The target was a globin from Hyphomicrobiales: MSESEAASIYERIGGAEAIDRVVESFYRQMSLLPQAQTIRAMHGDGLIGMKSVLKKFLSEQTGGPVLYSSEKGHPPMRQRHMAFPIDNYAADVWMECMDLALAEHVADAETRVQLHDKVQKLADMMRNTG

The starting design was a 68-residue minibinder: MTYWDLSPEERAIVEEGMGDVSKEQFAAFKKLSPEEKEKAIKLHQEIIEAVRAGDMDRAKELIKQYPQ

Computed backbone of the complex, before any changes:
């Protein structure tokens, strides 16, 4: 691939619409997967707000609009909506929900791996218990 | 239809039949192929539908098929 043909992950998956599909699928998987019942319950009343924040974060992380870091006064992602204890198991289930969403909506395997790696770093940051 | 569409009473039936969701069940799930994962998720949905319908014999049979 020449440099002139290189596109951000954001562009390669289809921009904002693709981010929306991935995030909506992620939370749908969280509602469907029996192992995710605990982390789904933690989201309770805040699900719509969490979707919005995750969409902004992923847009920024994939080369799209810088919508997450530009918001003044907000806490980091790990503080904002993952204030509850997240152990290794919960983080792994969280990541499995994301991998299912990526498999559903990101056809290109290389792009899927790149996006997985970015989201895995987020999941690692959200892990707040030993 | 998902677990979260059920009443509390119906959820309790699913939880009793499935047992505690465990790390072993998740480890088994993670090893499945993408197609097998989709079938497992669909199987769980079928269990939920059987419980909603009051078909306990069907629900018990389906639970036996869930990956361990």
């Amino acid at each position: 691939m020449s440099e002139s043909e290189a596109a951000s992950i954001y562009e390669r998956i289809g921009g904002a619409e693709a981010i929306d599909r991935v995030v909506e699928s992620f939370y749908r998987q969280m509602s469907l997967l029996p192992q995710a019942q605990t982390i789904r319950a933690m989201h309770g009343d805040g699900l719509i707000g969490m979707k919005s924040v995750l969409k902004k974060f992923l847009s920024e992380q994939t080369g799209g609009p810088v919508l997450y870091s530009s918001e003044k006064g907000h806490p980091p992602m790990r503080q904002r909506h993952m204030a509850f204890p997240i152990d290794n198991y919960a983080a792994d289930v969280w990541m499995e929900c994301m991998d299912l969403a990526l498999a559903e909506h990101v056809a290109d395997a290389e792009t899927r791996v790149q996006l997985h790696d970015k989201v895995q770093k987020l999941a690692d940051m959200m892990r707040n218990t030993g | 239809m998902t677990y979260w569409d059920l009443s509390p009473e119906e959820r309790a039936i699913v939880e009793e039949g499935m047992g505690d969701v465990s790390k072993e069940q998740f480890a088994a799930f993670k090893k499945l192929s993408p197609e097998e994962k989709e079938k497992a998720i669909k199987l769980h949905q079928e269990i939920i539908e059987a419980v909603r319908a009051g078909d306990m014999d069907r629900a018990k049979e389906l639970i036996k098929q869930y990956p361990q």

All structures and binding outcomes described here were computed, not measured in experiments.

The first trial, F26S, was predicted to bind more loosely than the running best, then the starting design. Binder Phe26, in helix 2, had rested against target Gln35, Tyr89, Asp92, Val93 and Glu96. With serine, no reliable binding pose emerged, presumably because a small polar side chain could not cover this broad patch.

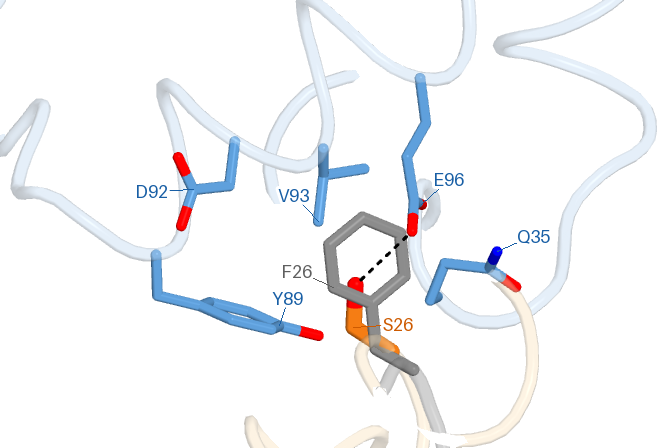
F26S is shown with the old side chain gray, the new one orange, and target Gln35, Tyr89, Asp92, Val93 and Glu96 blue. Each close-up shows one of several predicted models, with close polar atoms joined by dashes; a bond that most other predictions lack is treated as absent in the text.

T2H probably made a worse binder, according to the prediction. Thr2, in the binder's N-terminal loop, had lain against target Ser31 and Leu32. The histidine variant could not be placed with confidence, suggesting that its ring fitted less well than compact threonine.

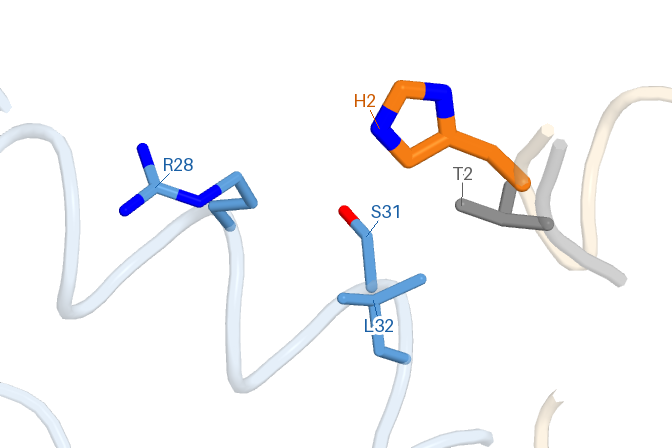
T2H is shown beside target Arg28, Ser31 and Leu32.

F26D was predicted to underperform the running best. Like serine, aspartate removed the binder ring that had covered target Tyr89 and Val93, and the pose became uncertain. A negative charge near target Asp92 and Glu96 may have added repulsion to the loss of packing.

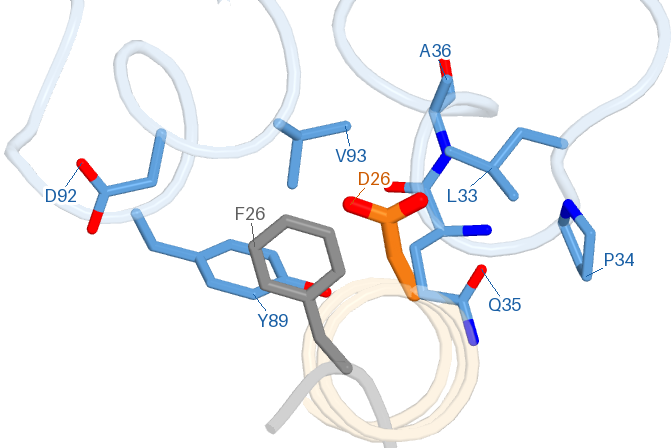
F26D is overlaid on the earlier pose near target Gln35, Tyr89, Asp92 and Val93.

For Y3N, the computed result was a loss in binding. Binder Tyr3 had leaned on target Gln37 from the N-terminal loop. Asparagine gave no dependable complex, perhaps because it offered too little surface to replace the aromatic ring.

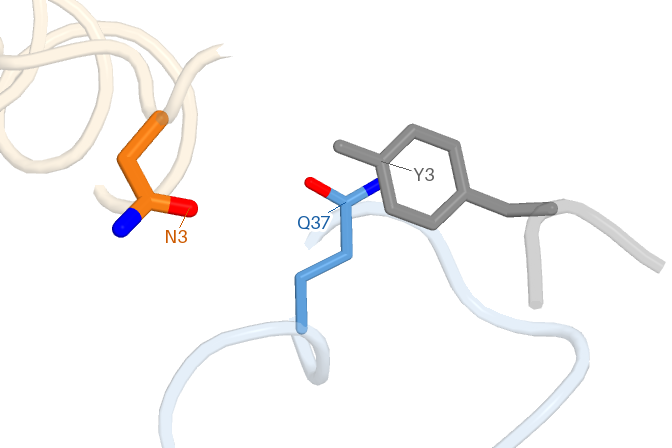
Y3N is overlaid on the earlier pose beside target Gln37.

Y66N was expected to bind more loosely than the running best. Tyr66, in the binder's C-terminal loop, had hydrogen-bonded to target Gln35. Asparagine can also form hydrogen bonds, but it may have been too short to reach, and the variant had no well-defined pose.

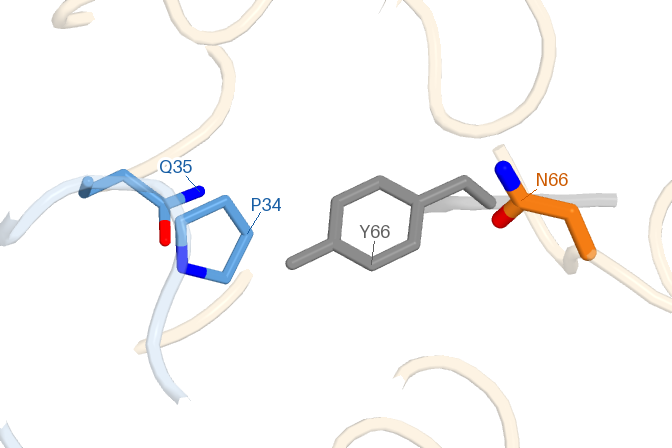
Y66N is shown with target Pro34 and Gln35.

F29E was modelled as a probably worse binder. Binder Phe29, in helix 2, had contacted target Leu33 and Glu96, whereas the variant could not be positioned reliably. Glutamate was plausibly a poor partner for both the nonpolar leucine and the like-charged acid.

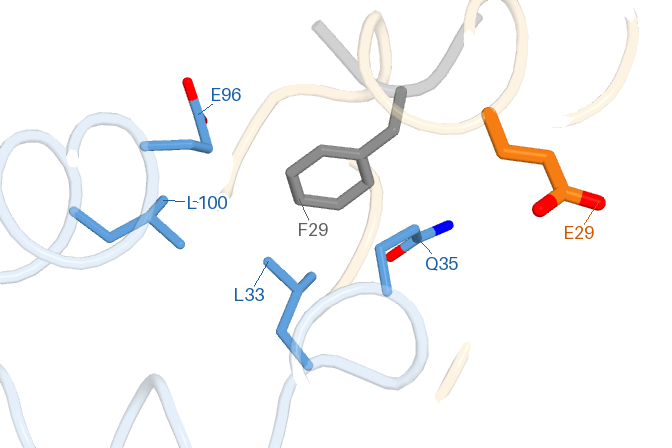
F29E is overlaid on the earlier pose near target Leu33, Glu96 and Leu100.

V21K was predicted to outperform the running best. Val21, in a binder loop, had touched target Pro34 and Gln35, while lysine made no persistent contact with the target. The contacts therefore did not explain the gain. The swap was carried forward.

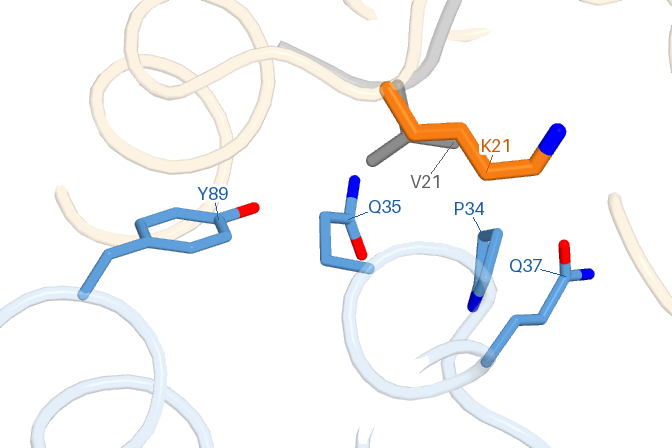
V21K is shown with target Pro34, Gln35, Gln37 and Tyr89.

With K37A, predicted binding fell below that of the running best. Binder Lys37, in helix 3, had formed a salt bridge with target Glu96. Alanine could not supply that charge pairing, which may be why the binder's placement became uncertain.

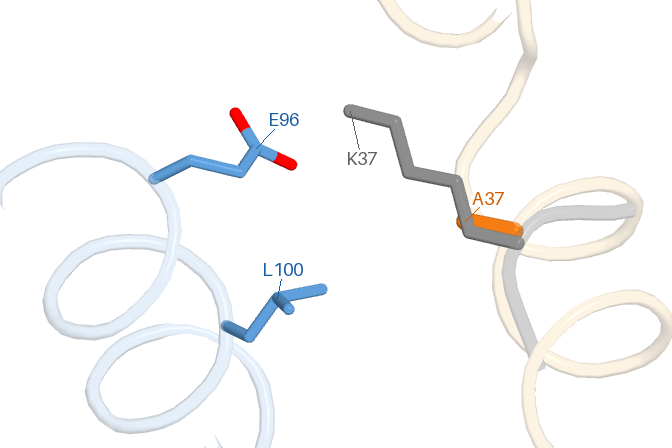
K37A is overlaid on the earlier pose beside target Glu96 and Leu100.

H44L was predicted to bind far more tightly than the running best and was retained. Binder His44, in helix 3, had hydrogen-bonded to the backbone of target Leu32 and touched Pro34. Leucine instead nestled against target Leu32, Leu33 and Pro34, suggesting that nonpolar packing was worth more here than the hydrogen bond. Elsewhere, binder Thr2 and Tyr3 gained hydrogen bonds to the backbone of target Ser31, although some packing was lost, including that of binder Phe29 against target Leu33.

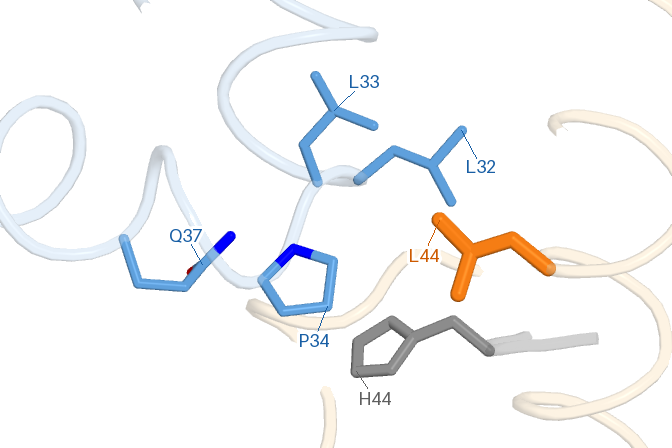
H44L is shown with target Leu32, Leu33, Pro34 and Gln37.

T2F+I41W was computed to be a much worse binder. Binder Thr2 had hydrogen-bonded to the backbone of target Ser31, and binder Ile41, in helix 3, had sat against target Leu32 and Leu100. No trustworthy pose remained. Either large ring may have crowded the interface, but their effects were not separated.

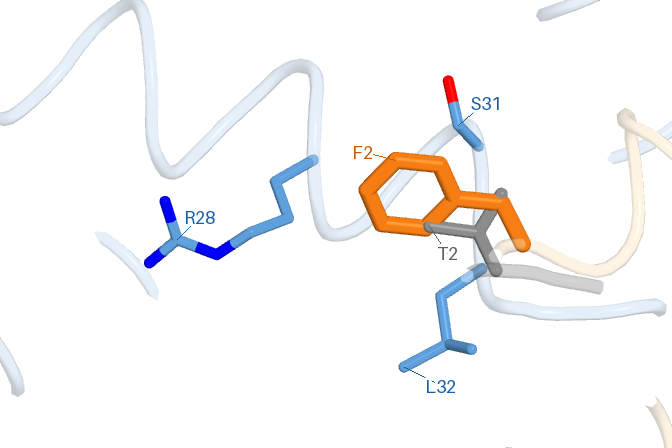
T2F is shown beside target Arg28, Ser31 and Leu32.

K23A+L44V outperformed the running best in the prediction, and both swaps were kept. In binder helix 2, Ala23 touched target Tyr89 as lysine had. Binder Val44 held on to target Leu32 and Pro34 but gave up Leu33, which binder Phe29 and Ile41 now reached. Binder Trp4 gained a hydrogen bond to target Gln37, while binder Thr2 and Trp4 lost theirs to the backbone of target Ser31. Smaller side chains may have let the helices settle more snugly, though neither swap could be credited alone.

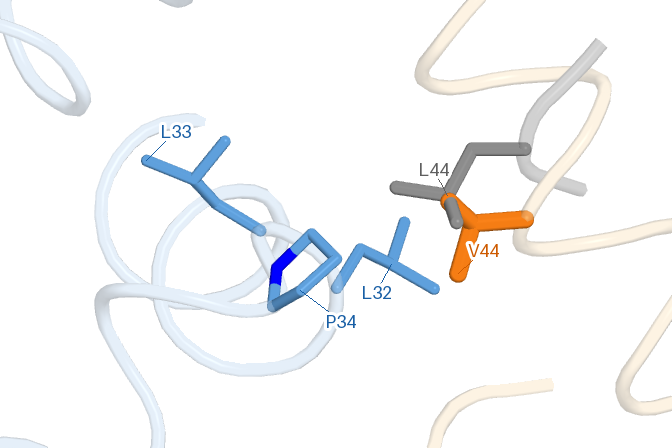
L44V is shown with target Leu32, Leu33 and Pro34.

For A23W+F29A, the result was a large loss in predicted binding. Binder Ala23 had met target Tyr89, and binder Phe29 had spanned target Leu33, Glu96 and Leu100. The variant yielded no convincing complex, which could reflect crowding by tryptophan, a gap left by the missing phenyl ring, or both.

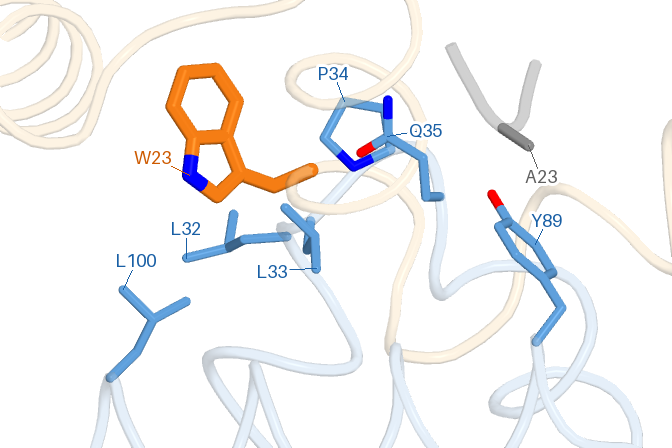
A23W is overlaid on the earlier pose with target Pro34, Gln35 and Tyr89.

Y66W was expected to bind more loosely than the running best. Binder Tyr66 by then lay against target Pro34, and tryptophan did the same, but binder Val44 lost contact with target Leu32. The larger ring may have shifted the neighboring packing without adding any of its own.

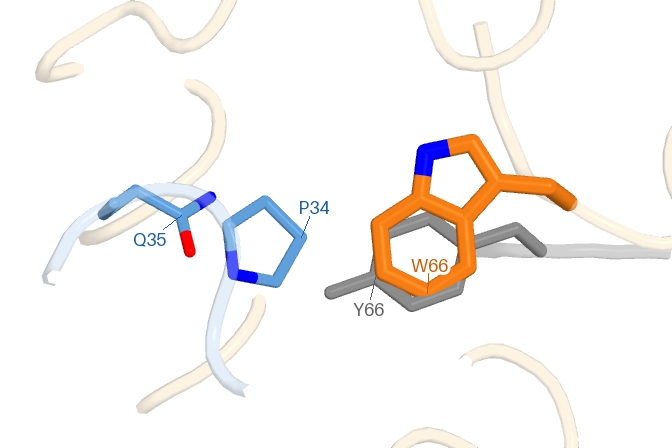
Y66W is shown beside target Pro34 and Gln35.

S22A+Q25T probably made a much worse binder, by the prediction. Binder loop residue Ser22 had only grazed target Gln35 and Tyr89; alanine packed against the former and hydrogen-bonded to the latter through its own backbone. In binder helix 2, Thr25 preserved glutamine's hydrogen bond to target Gln35. Other contacts also appeared, but binder Lys21, Ala23 and Val44 parted from target Pro34, Tyr89 and Leu32, respectively. These mixed changes did not clearly explain so large a decline.

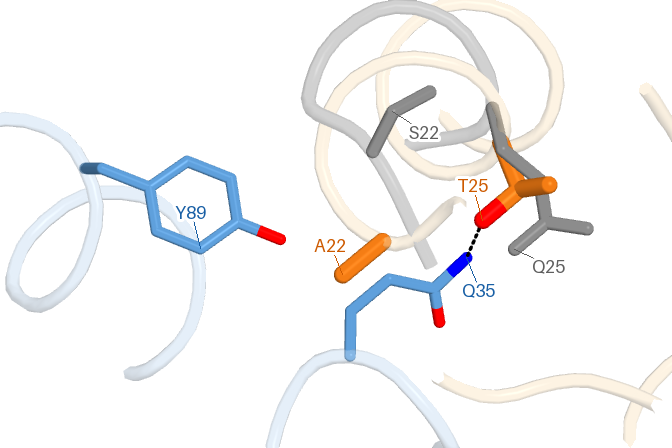
S22A+Q25T is shown with target Gln35 and Tyr89.

W4Y was predicted to underperform the running best. Trp4, in the binder's N-terminal loop, had covered target Ser31, Arg40 and Ala41 and hydrogen-bonded to Gln37. Tyrosine still met target Ser31 and Arg40, and bonded to the Arg40 backbone, but lost Ala41 and Gln37. The broader indole apparently suited this surface better.

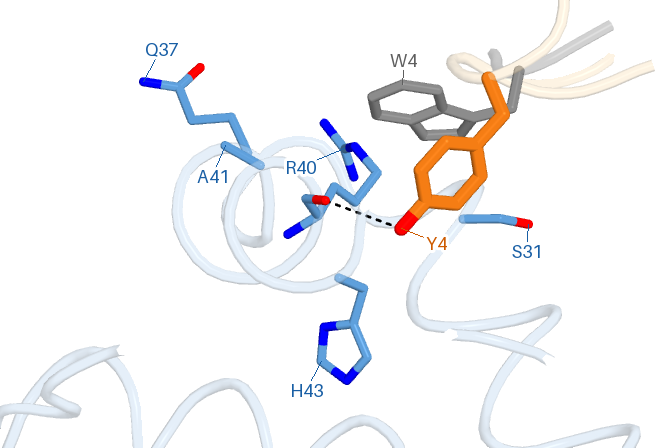
W4Y is shown with target Ser31, Gln37, Arg40 and Ala41.

With V44H, computed binding fell far below that of the running best. Restoring the binder's histidine traded packing against target Leu32 for a hydrogen bond to its backbone, while contact with target Pro34 persisted. Binder Tyr3 and Trp4 lost their hydrogen bonds to target Ser31 and Gln37, respectively. Together with H44L, this suggested that an aliphatic residue here also helped seat the N-terminal loop.

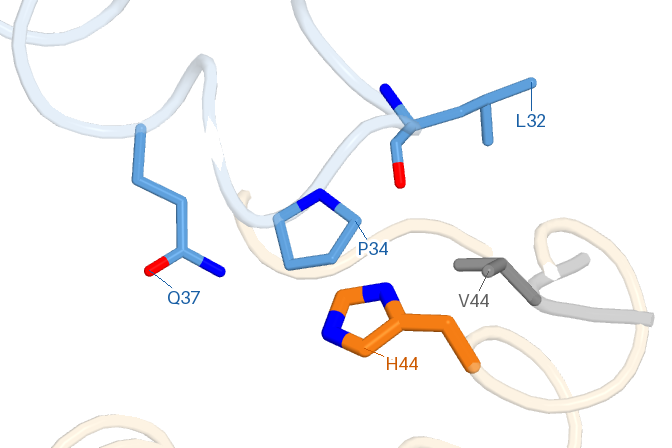
V44H is shown beside target Leu32, Pro34 and Gln37.

F29R was predicted to bind far more loosely than the running best. Binder Phe29 had lain across target Leu33, Glu96 and Leu100. Arginine might have paired with the glutamate, yet no reliable pose was found. Since both charges fared poorly at this position, nonpolar contact with the leucines seemed to matter more.

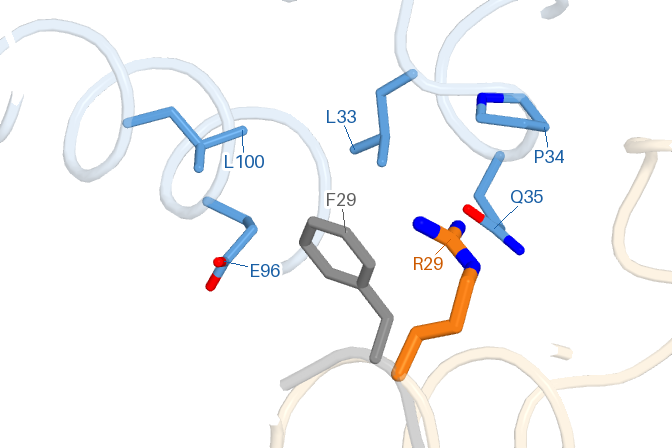
F29R is overlaid on the earlier pose near target Leu33, Glu96 and Leu100.

W4Q+V44Y was modelled as a much worse binder. Binder Gln4 hydrogen-bonded to target Ser31 and Gln37 but lacked tryptophan's contact with target Ala41. Binder Tyr44 added target Leu33 to valine's contacts. However, binder Thr2 and Tyr3 both left target Leu32, and Tyr3 lost its backbone hydrogen bond with target Ser31. Either swap could have unseated the loop.

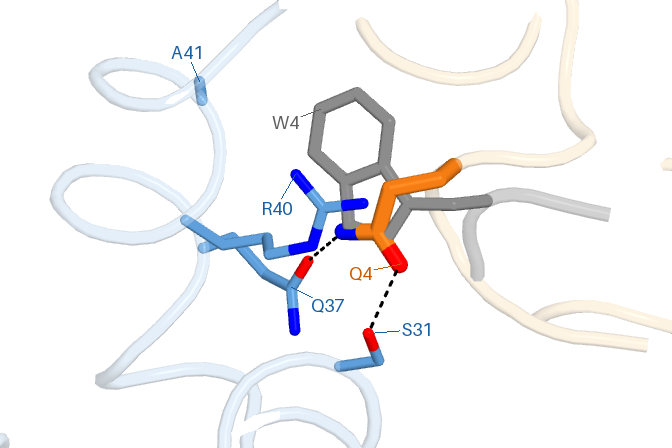
W4Q is shown with target Ser31, Gln37, Arg40 and Ala41.

The best design overall carried V21K+K23A+H44V and was predicted to bind far better than the start: MTYWDLSPEERAIVEEGMGDKSAEQFAAFKKLSPEEKEKAIKLVQEIIEAVRAGDMDRAKELIKQYPQ

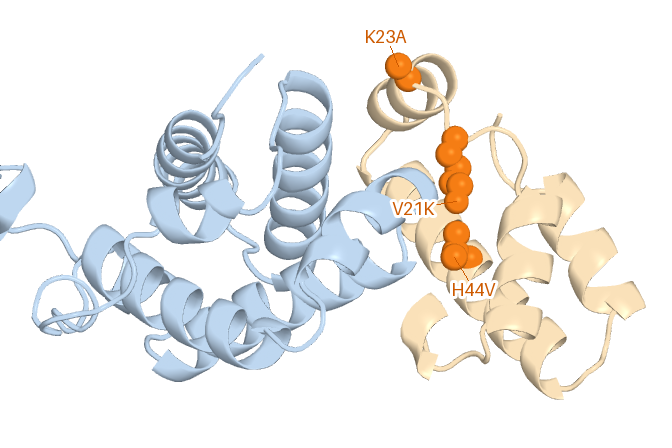
The final complex is shown with the target pale blue, the binder pale orange and the V21K+K23A+H44V side chains as orange spheres.

Overall, the predictions favored nonpolar coverage of target Leu32, Leu33 and Pro34 and of the helical surface from Tyr89 to Leu100. On the binder, this meant phenyl rings at positions 26 and 29, with Ile41 alongside, and an aliphatic valine or leucine at 44. They also favored a positive Lys37 opposite target Glu96. In the binder's loops, compact Thr2 and aromatic Tyr3 and Trp4 were preferred along target Ser31 to Ala41, as was Tyr66 beside target Pro34. Binder Lys21 helped for unclear reasons, although in the final model it touched target Pro34 and its backbone bonded to target Tyr89. Binder Ala23 was supported only together with Val44.

The predictions disfavored small polar residues at binder positions 3, 26 and 66, either charge at 29, loss of the charge at 37, and histidine at 44. Added bulk at 2 or 66 and a smaller ring at 4 also fared worse, while large aromatics at 23, 41 and 44 and the swaps at 22 and 25 were tested only in pairs, all unfavorable.